Client: The target is a bacterial DUF192 domain-containing protein: MRLLYNDKEIVLYECKSFFSRLKGFMFTKNIDKALLFDRCNSIHTFFMKENIDVIMCDKDNNILYYYKDLGKNKVILPKKNVRKVFETPSNYFDIEIGKKMIISEN

The starting design is an 84-residue minibinder: NNKEFDKAIEIAKEFSKGDNEVMIFFLIALATNKRDFSKEARKKLKELIEEYKEKVKGNPKLEEKIKILEKVYDEKEKMIEEEN

Modelled complex:
């Protein structure tokens, strides 16, 4: 899978299993891919080695919240209508609220 | 499921090595993911939160983290109940 926005793309990995969803990017350096968490409306940054971008979407991939270069040891409380969370390398996309994230299955 | 939750708690305790701050961070990580947990696992998580709340009494820094953990837990429970 790939995540697309404004003519940029990145390799996208969906975290489906219990432990993959729990781990995410915890303990990870040199992040070079994006993660998708479906059925997700909150996040934390404990045990993170790097800052990340967090993009929170509804069920149709409309961008509802964007946290650029989110620091360590933070919690984003559950957000109503958020159904998907994307985590990307810090400052990778130039996100605008109300636009869509695009998932390519190639 | 209960097996994966129980294993996650074992790993968290081994990794934390008695450090209450590290354990609280793991509990926050679990609370952000509890939507997919069984009712039994969510109950076990609540019991752990109460246990660590007692363990860190008198430590304002860790008490603050416990309050954040409780907020996440409670907001997630509300959302689960509304869906049911």
């Amino acid at each position: 899978m790939r995540l697309l926005y404004n003519d940029k793309e990145i390799v996208l990995y969906e975290c489906k299993s219990f432990f993959s969803r729990l781990k995410g990017f915890m303990f990870t350096k040199n992040i070079d891919k994006a993660l998708l968490f479906d059925r997700c409306n909150s996040i934390h940054t404990f045990f993170m080695k790097e800052n990340i971008d967090v993009i929170m979407c509804d069920k149709d991939n409309n961008i509802l919240y964007y946290y650029k270069d989110l620091g360590k040891n933070k919690v984003i409380l559950p957000k109503k209508n958020v159904r998907k969370v994307f985590e990307t390398p810090s400052n990778y996309f130039d996100i605008e609220i109300g636009k869509k994230m695009i998932i390519s299955e190639n | 499921n209960n097996k994966e939750f129980d294993k996650a708690i074992e790993i968290a305790k081994e990794f934390s090595k008695g450090d209450n701050e590290v354990m609280i961070f793991f509990l926050i990580a679990l609370a952000t993911n509890k939507r997919d947990f069984s009712k039994e696992a969510r109950k076990k998580l609540k019991e752990l939160i109460e246990e660590y709340k007692e363990k860190v009494k008198g430590n304002p820094k860790l008490e603050e983290k416990i309050k954040i953990l409780e907020k996440v837990y409670d907001e997630k429970e509300k959302m689960i109940e509304e869906e049911n």

How does it sit?

Consultant: All structures and outcomes here are computed, with no binder made or measured. Binder helix 1 lies against target Phe18, Phe19 and Phe27. Helix 2 covers target Leu22, His44, Phe46 and Phe47, while its Asp36 forms salt bridges with target Arg21 and Arg39. Helix 4 follows the target loop bearing Val75, Leu77 and Pro78, with binder Lys76 hydrogen-bonded to target Asn41 and Ser42.

Client: What comes of changing the binder's asparagine 33 to arginine and lysine 34 to alanine, in helix 2?

Consultant: The pair is predicted to boost binding and becomes the running best. Asn33 only grazes the target, whereas the longer arginine rests against target Arg21 and Phe37 and hydrogen-bonds to the Arg21 backbone. Position 34 has no lasting contact either way, so arginine seems the likelier contributor.

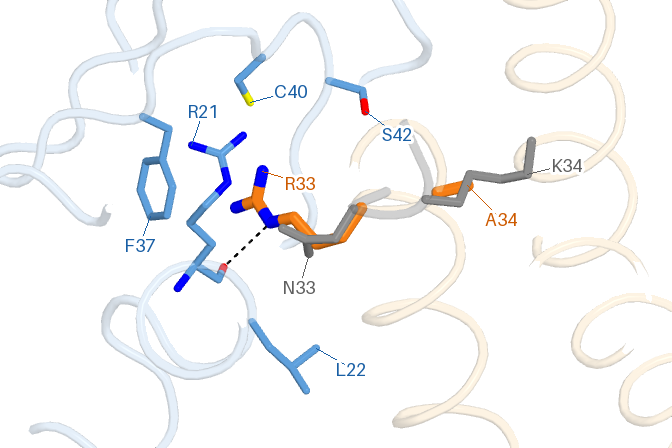
Asparagine 33 to arginine and lysine 34 to alanine near target Arg21 and Phe37, with old side chains gray, new ones orange and target residues blue. These views use one predicted model apiece and draw its polar contacts as dashes; the text goes by what most predictions agree on, which may be fewer bonds.

Client: And phenylalanine 25 to lysine with glutamate 75 to lysine?

Consultant: These are predicted to boost binding, and both carry forward. Lys25 keeps the ring's contacts with target Phe46 and Phe47, presumably through its hydrocarbon stem. Lys75 reaches target Leu77 as well as Pro78, and binder Arg33 gains a salt bridge to target Glu87. Either edit could be responsible.

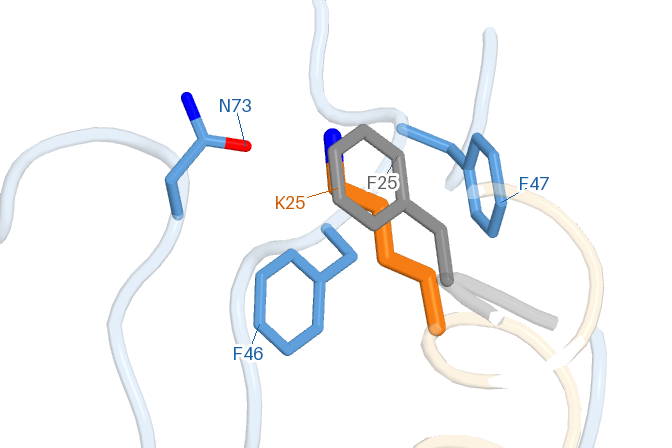
Phenylalanine 25 to lysine, beside target Phe46 and Phe47.

Client: Alanine 8 to valine, aspartate 36 to glutamate and lysine 75 to methionine?

Consultant: That variant is predicted to diminish binding, so the running best stays. Val8 extends from target Phe18 to Phe19 and Leu22, Glu36 pairs with target Arg21 instead of Arg39, and Met75 keeps lysine's neighbors. Binder Leu30 and Thr32 lose contacts, suggesting that added bulk unsettles helix 2.

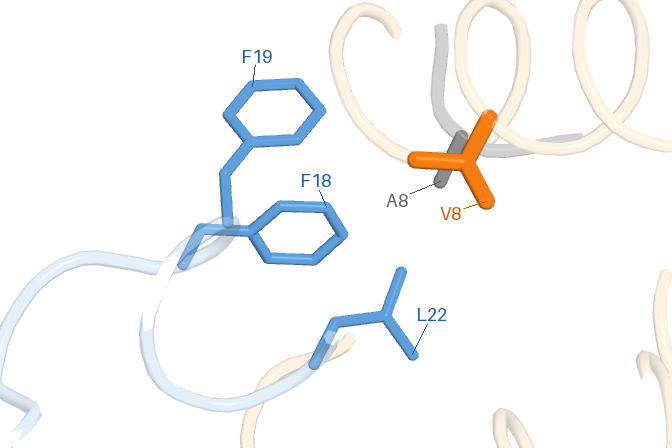
Alanine 8 to valine, with target Phe18, Phe19 and Leu22.

Client: What about phenylalanine 15 to serine and leucine 30 to isoleucine?

Consultant: Predicted binding holds about level, and neither is kept. Ser15 gives up target Phe27 and Phe47, while Ile30 retains Leu22 but loses Phe18. New contacts from binder Ala8 and Ala34 may compensate.

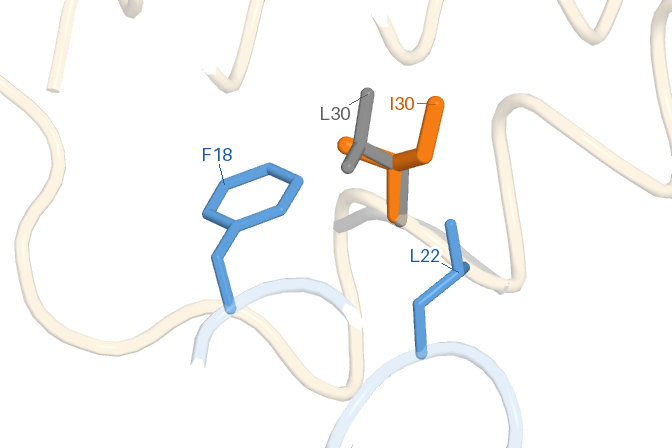
Leucine 30 to isoleucine, near target Phe18 and Leu22.

Client: Lysine 25 to phenylalanine, plus aspartate 36 to alanine?

Consultant: Together they are predicted to diminish binding. The restored ring meets the same target phenylalanines as lysine, but alanine cannot form the salt bridge to target Arg39. The missing charge is a plausible cause, though the reversal may also matter.

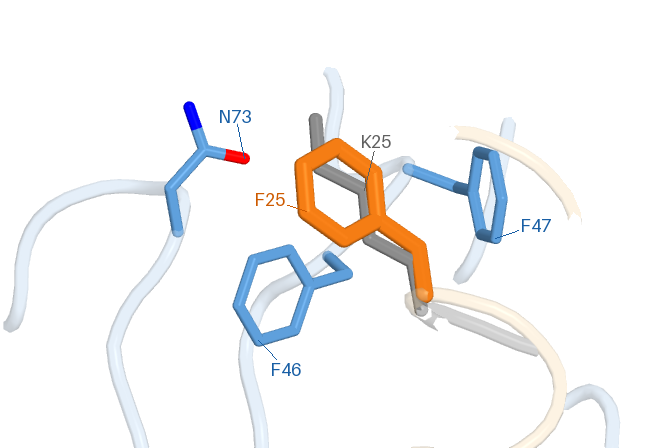
Lysine 25 to phenylalanine, beside target Phe46 and Phe47.

Client: How about glutamate 4 to methionine, leucine 30 to phenylalanine and arginine 35 to tyrosine?

Consultant: Little change in binding is expected. Met4 still lies against target Phe18 and Phe19, and Phe30 touches only Leu22. Tyr35 removes a positive charge close to target Arg21 and Arg39 but also loses contact with them, so those effects may cancel.

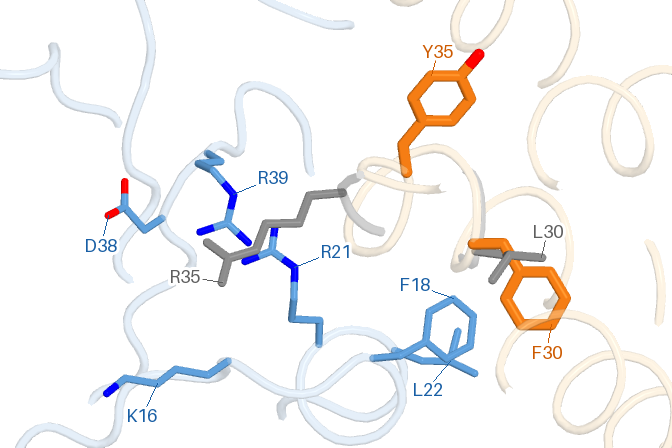
Arginine 35 to tyrosine and leucine 30 to phenylalanine, near target Arg21, Leu22 and Arg39.

Client: Alanine 8 to methionine with threonine 32 to asparagine?

Consultant: This combination is predicted to diminish binding. Asn32 keeps threonine's place along target Ser42, Ile43 and His44, adding a hydrogen bond to the Ile43 backbone. Met8 reaches target Leu22, but binder Glu4 and Lys7 lose target Phe19. Methionine may be nudging helix 1 away, although its effect is not isolated.

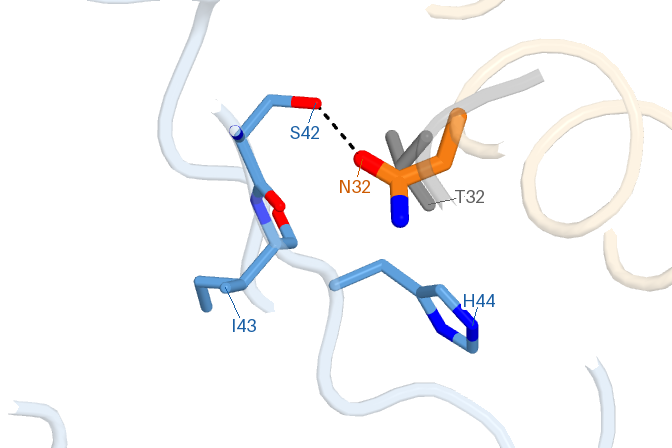
Threonine 32 to asparagine, alongside target Ser42, Ile43 and His44.

Client: Valine 22 to methionine, phenylalanine 37 to methionine and lysine 75 to methionine?

Consultant: Modelled binding is much the same. Met22 preserves the contact with target Phe47, as Met75 does with Leu77 and Pro78. In the binder's loop, Met37 lets go of target Phe18, so that ring contact appears dispensable.

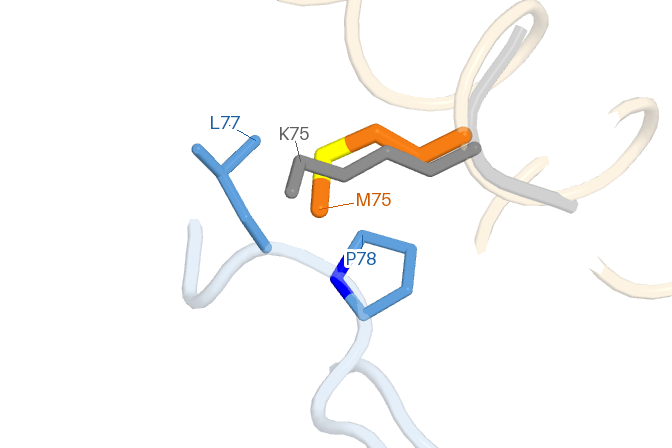
Lysine 75 to methionine, beside target Leu77 and Pro78.

Client: What happens with phenylalanine 15 to glutamine and isoleucine 28 to tyrosine?

Consultant: They leave predicted binding about where it is. Tyr28 spans target Phe46 and Val75, where isoleucine meets only Phe46. Gln15 loses the target's aromatic rings, however, and binder Arg33 loses its salt bridge, possibly offsetting the gain.

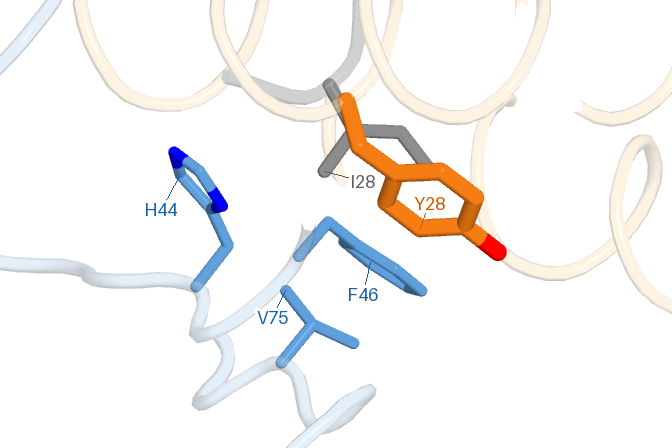
Isoleucine 28 to tyrosine, with target His44, Phe46 and Val75.

Client: Phenylalanine 15 to tyrosine and arginine 35 to phenylalanine?

Consultant: No clear shift in binding is predicted. Tyr15 keeps target Phe27 but not Phe47. Phe35 makes no stable contact, so any relief from repulsion by the target's arginines again comes with lost packing.

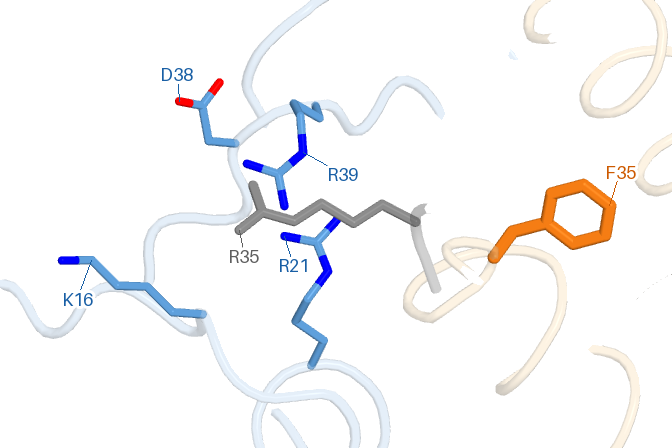
Arginine 35 to phenylalanine, near target Arg21 and Arg39.

Client: And alanine 8 to serine with leucine 30 to glutamine?

Consultant: Computed binding hardly moves. Serine, nearly as small as alanine, fits against target Phe18 and Phe19. Gln30 loses Phe18 but still reaches target Leu22, so both sites seem to tolerate some polarity.

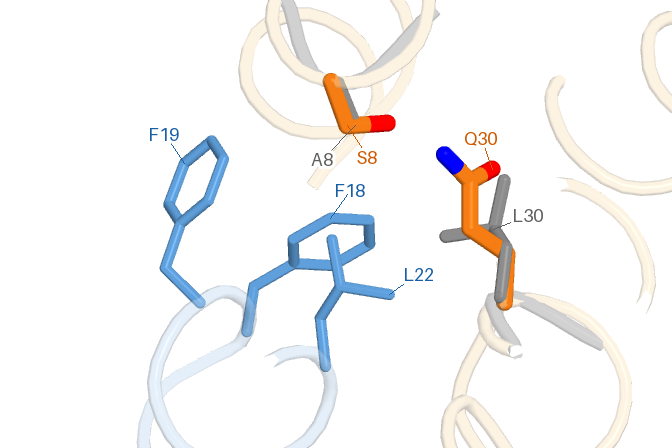
Alanine 8 to serine and leucine 30 to glutamine, by target Phe18, Phe19 and Leu22.

Client: Alanine 29 to leucine and aspartate 36 to glutamate?

Consultant: These are predicted to diminish binding sharply. Ala29, in the middle of the helix 2 interface, touches only target His44, while leucine also meets Leu22, Met26 and Phe47. Glu36 again switches to target Arg21. Meanwhile binder Thr32 loses target Ile43, and binder Arg33 its bridge to Glu87. Leucine's extra contacts may reflect crowding, though glutamate could share the blame.

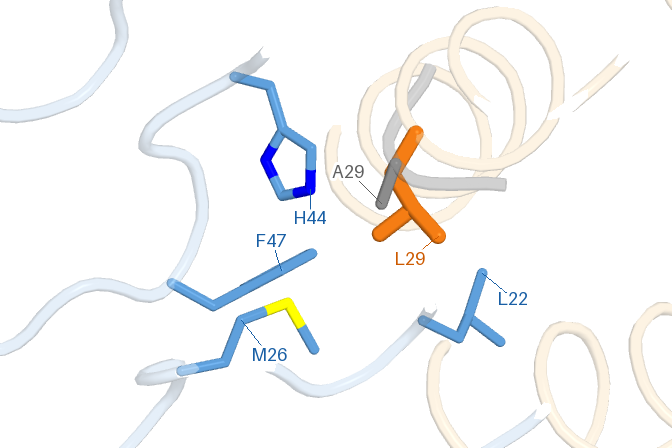
Alanine 29 to leucine, among target Leu22, Met26, His44 and Phe47.

Client: What of alanine 8 to glutamate and phenylalanine 15 to leucine?

Consultant: The two helix 1 edits are predicted to diminish binding. Glu8 places a charge against hydrophobic target Phe18 and Leu22, and binder Glu4 and Lys7 slip off target Phe19. Leu15 loses the ring's contacts, but other variants tolerate that, which points toward position 8.

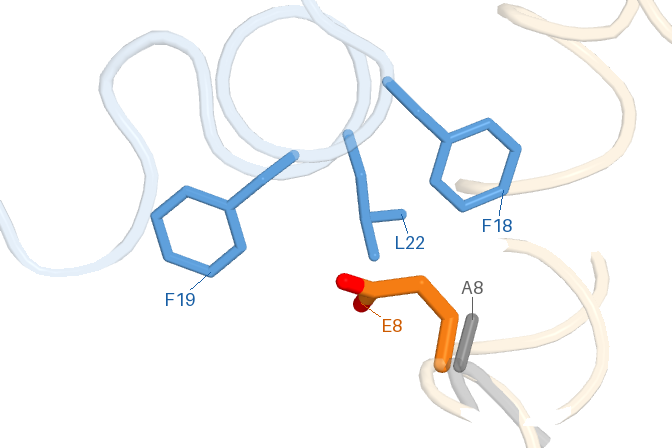
Alanine 8 to glutamate, with target Phe18, Phe19 and Leu22.

Client: Arginine 35 to tyrosine with valine 72 to tryptophan?

Consultant: Binding is expected to roughly match the running best. Tyr35 touches target Arg39 without the like charge. Trp72 stays on target Pro78 and hydrogen-bonds to Ser42, but binder Lys76 loses its own bond to that serine, perhaps an even exchange.

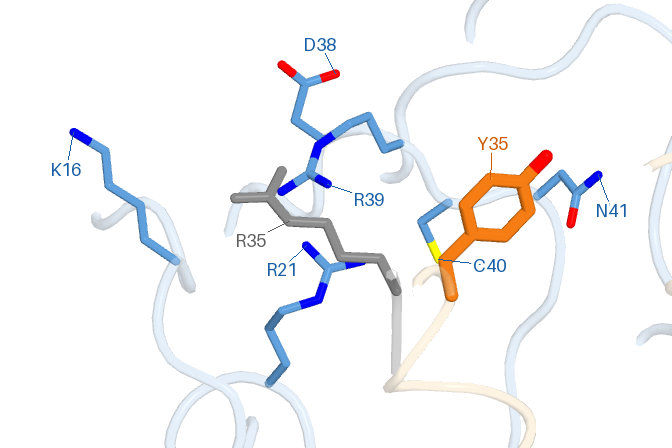
Arginine 35 to tyrosine, near target Arg21 and Arg39.

Client: Leucine 30 to serine and aspartate 36 to tryptophan?

Consultant: This variant is predicted to diminish binding. The short Ser30 leaves target Phe18 and scarcely reaches Leu22. Trp36 lies against target Lys16, Arg21 and Arg39 and bonds to the Lys16 backbone, which apparently cannot make up for the lost salt bridge and leucine packing.

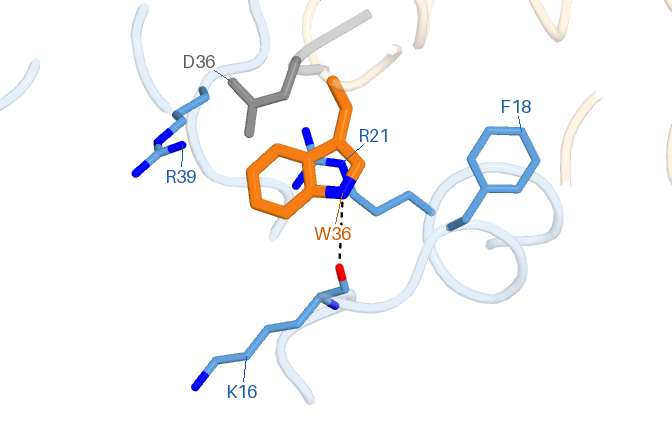
Aspartate 36 to tryptophan, among target Lys16, Arg21 and Arg39.

Client: Phenylalanine 15 to tyrosine, leucine 30 to isoleucine and valine 72 to isoleucine?

Consultant: The prediction is for similar binding. These conservative edits keep target Phe27, Leu22 and Pro78 respectively, and the first two shed their contacts with target Phe47 and Phe18 at no evident net cost.

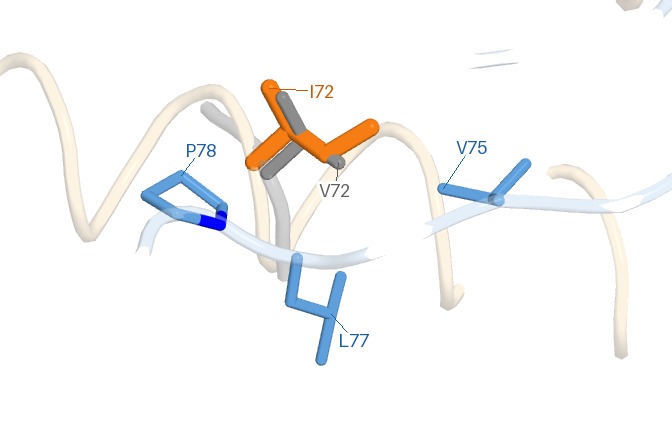
Valine 72 to isoleucine, near target Val75, Leu77 and Pro78.

Client: How do glutamate 4 to threonine and alanine 34 to glycine fare?

Consultant: They look neutral for predicted binding. Thr4 covers target Phe18 and Phe19 as glutamate does, and position 34 merely brushes the target with or without its methyl group.

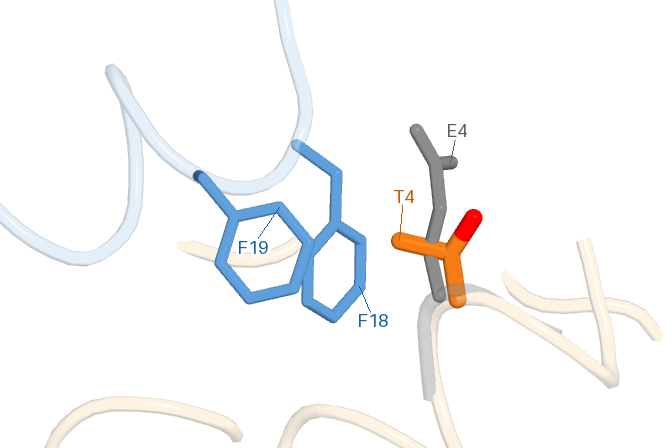
Glutamate 4 to threonine, beside target Phe18 and Phe19.

Client: Glutamate 4 to aspartate, isoleucine 11 to arginine and lysine 71 to glutamine?

Consultant: Expected binding is essentially unchanged, as are the contacts. Asp4 rests on target Phe18 and Phe19, Arg11 skims Phe19, and Gln71 remains against target Leu77.

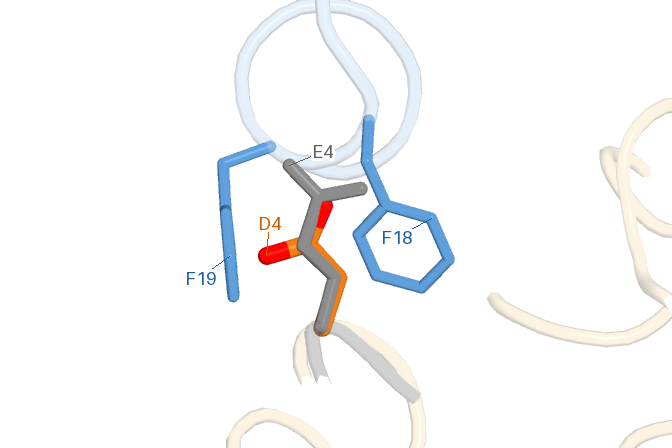
Glutamate 4 to aspartate, beside target Phe18 and Phe19.

Client: And glutamate 47 to lysine, lysine 71 to glutamate and lysine 76 to glutamine?

Consultant: The trio is predicted to boost binding and joins the running best. Binder position 47, in helix 3, stays clear of the interface. Glu71 still meets target Leu77, and Gln76 keeps target Asn41 and Pro78 but drops the bond to Ser42. Elsewhere, binder Ile28 gains target Val75 while binder Arg33 loses its salt bridge. Less positive charge near target Lys79 and Lys80 might help, but the contacts do not explain the gain.

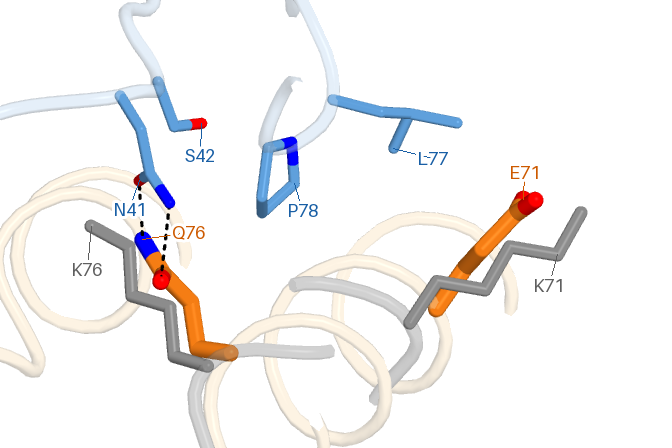
Lysine 76 to glutamine and lysine 71 to glutamate, with target Asn41, Ser42, Leu77 and Pro78.

Client: Which design is best overall?

Consultant: That one, which carries Lys25, Arg33, Ala34, Lys47, Glu71, Lys75 and Gln76. Together these edits are predicted to boost binding greatly over the start, with a confidently modelled interface.

Its sequence is: NNKEFDKAIEIAKEFSKGDNEVMIKFLIALATRARDFSKEARKKLKKLIEEYKEKVKGNPKLEEKIKILEEVYDKQEKMIEEEN

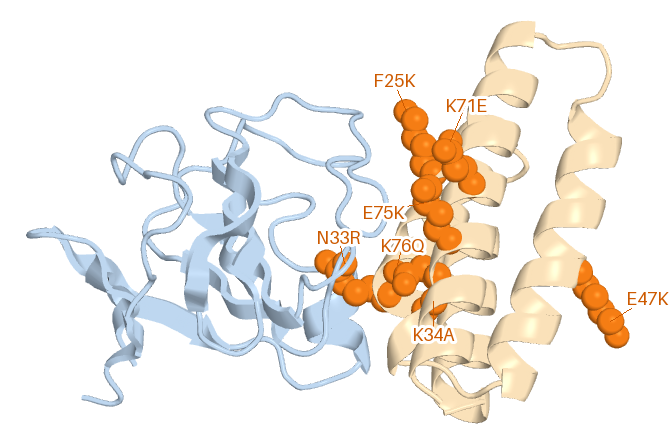
The final complex, with the target pale blue, the binder pale orange and side chains that differ from the start as orange spheres.

Client: So what does this target want from a binder?

Consultant: The predictions favor a closely seated helix 2. There, Val22, Lys25, Phe26 and Ile28 offer hydrocarbon surface to the target's Phe46 and Phe47 patch, and Thr32 lies along target Ser42 and Ile43. A long hydrogen-bond donor, Arg33, reaches the target backbone, and a short acid, Asp36, pairs with target Arg21 or Arg39. On helix 4, they favor Glu71, Lys75 and Gln76, whose stems line target Leu77 and Pro78, with the glutamine bonding to target Asn41.

Binder positions 8 and 29 seem best kept small, while 4, 15 and 35 are permissive, and 30 accepts side chains that still reach target Leu22. The predictions argue against bulk or negative charge at 8, leucine at 29 and replacing Asp36, as every variant doing so falls behind. Since the edits come in groups, each preference is an inference, but extra contacts alone are a poor guide to predicted binding.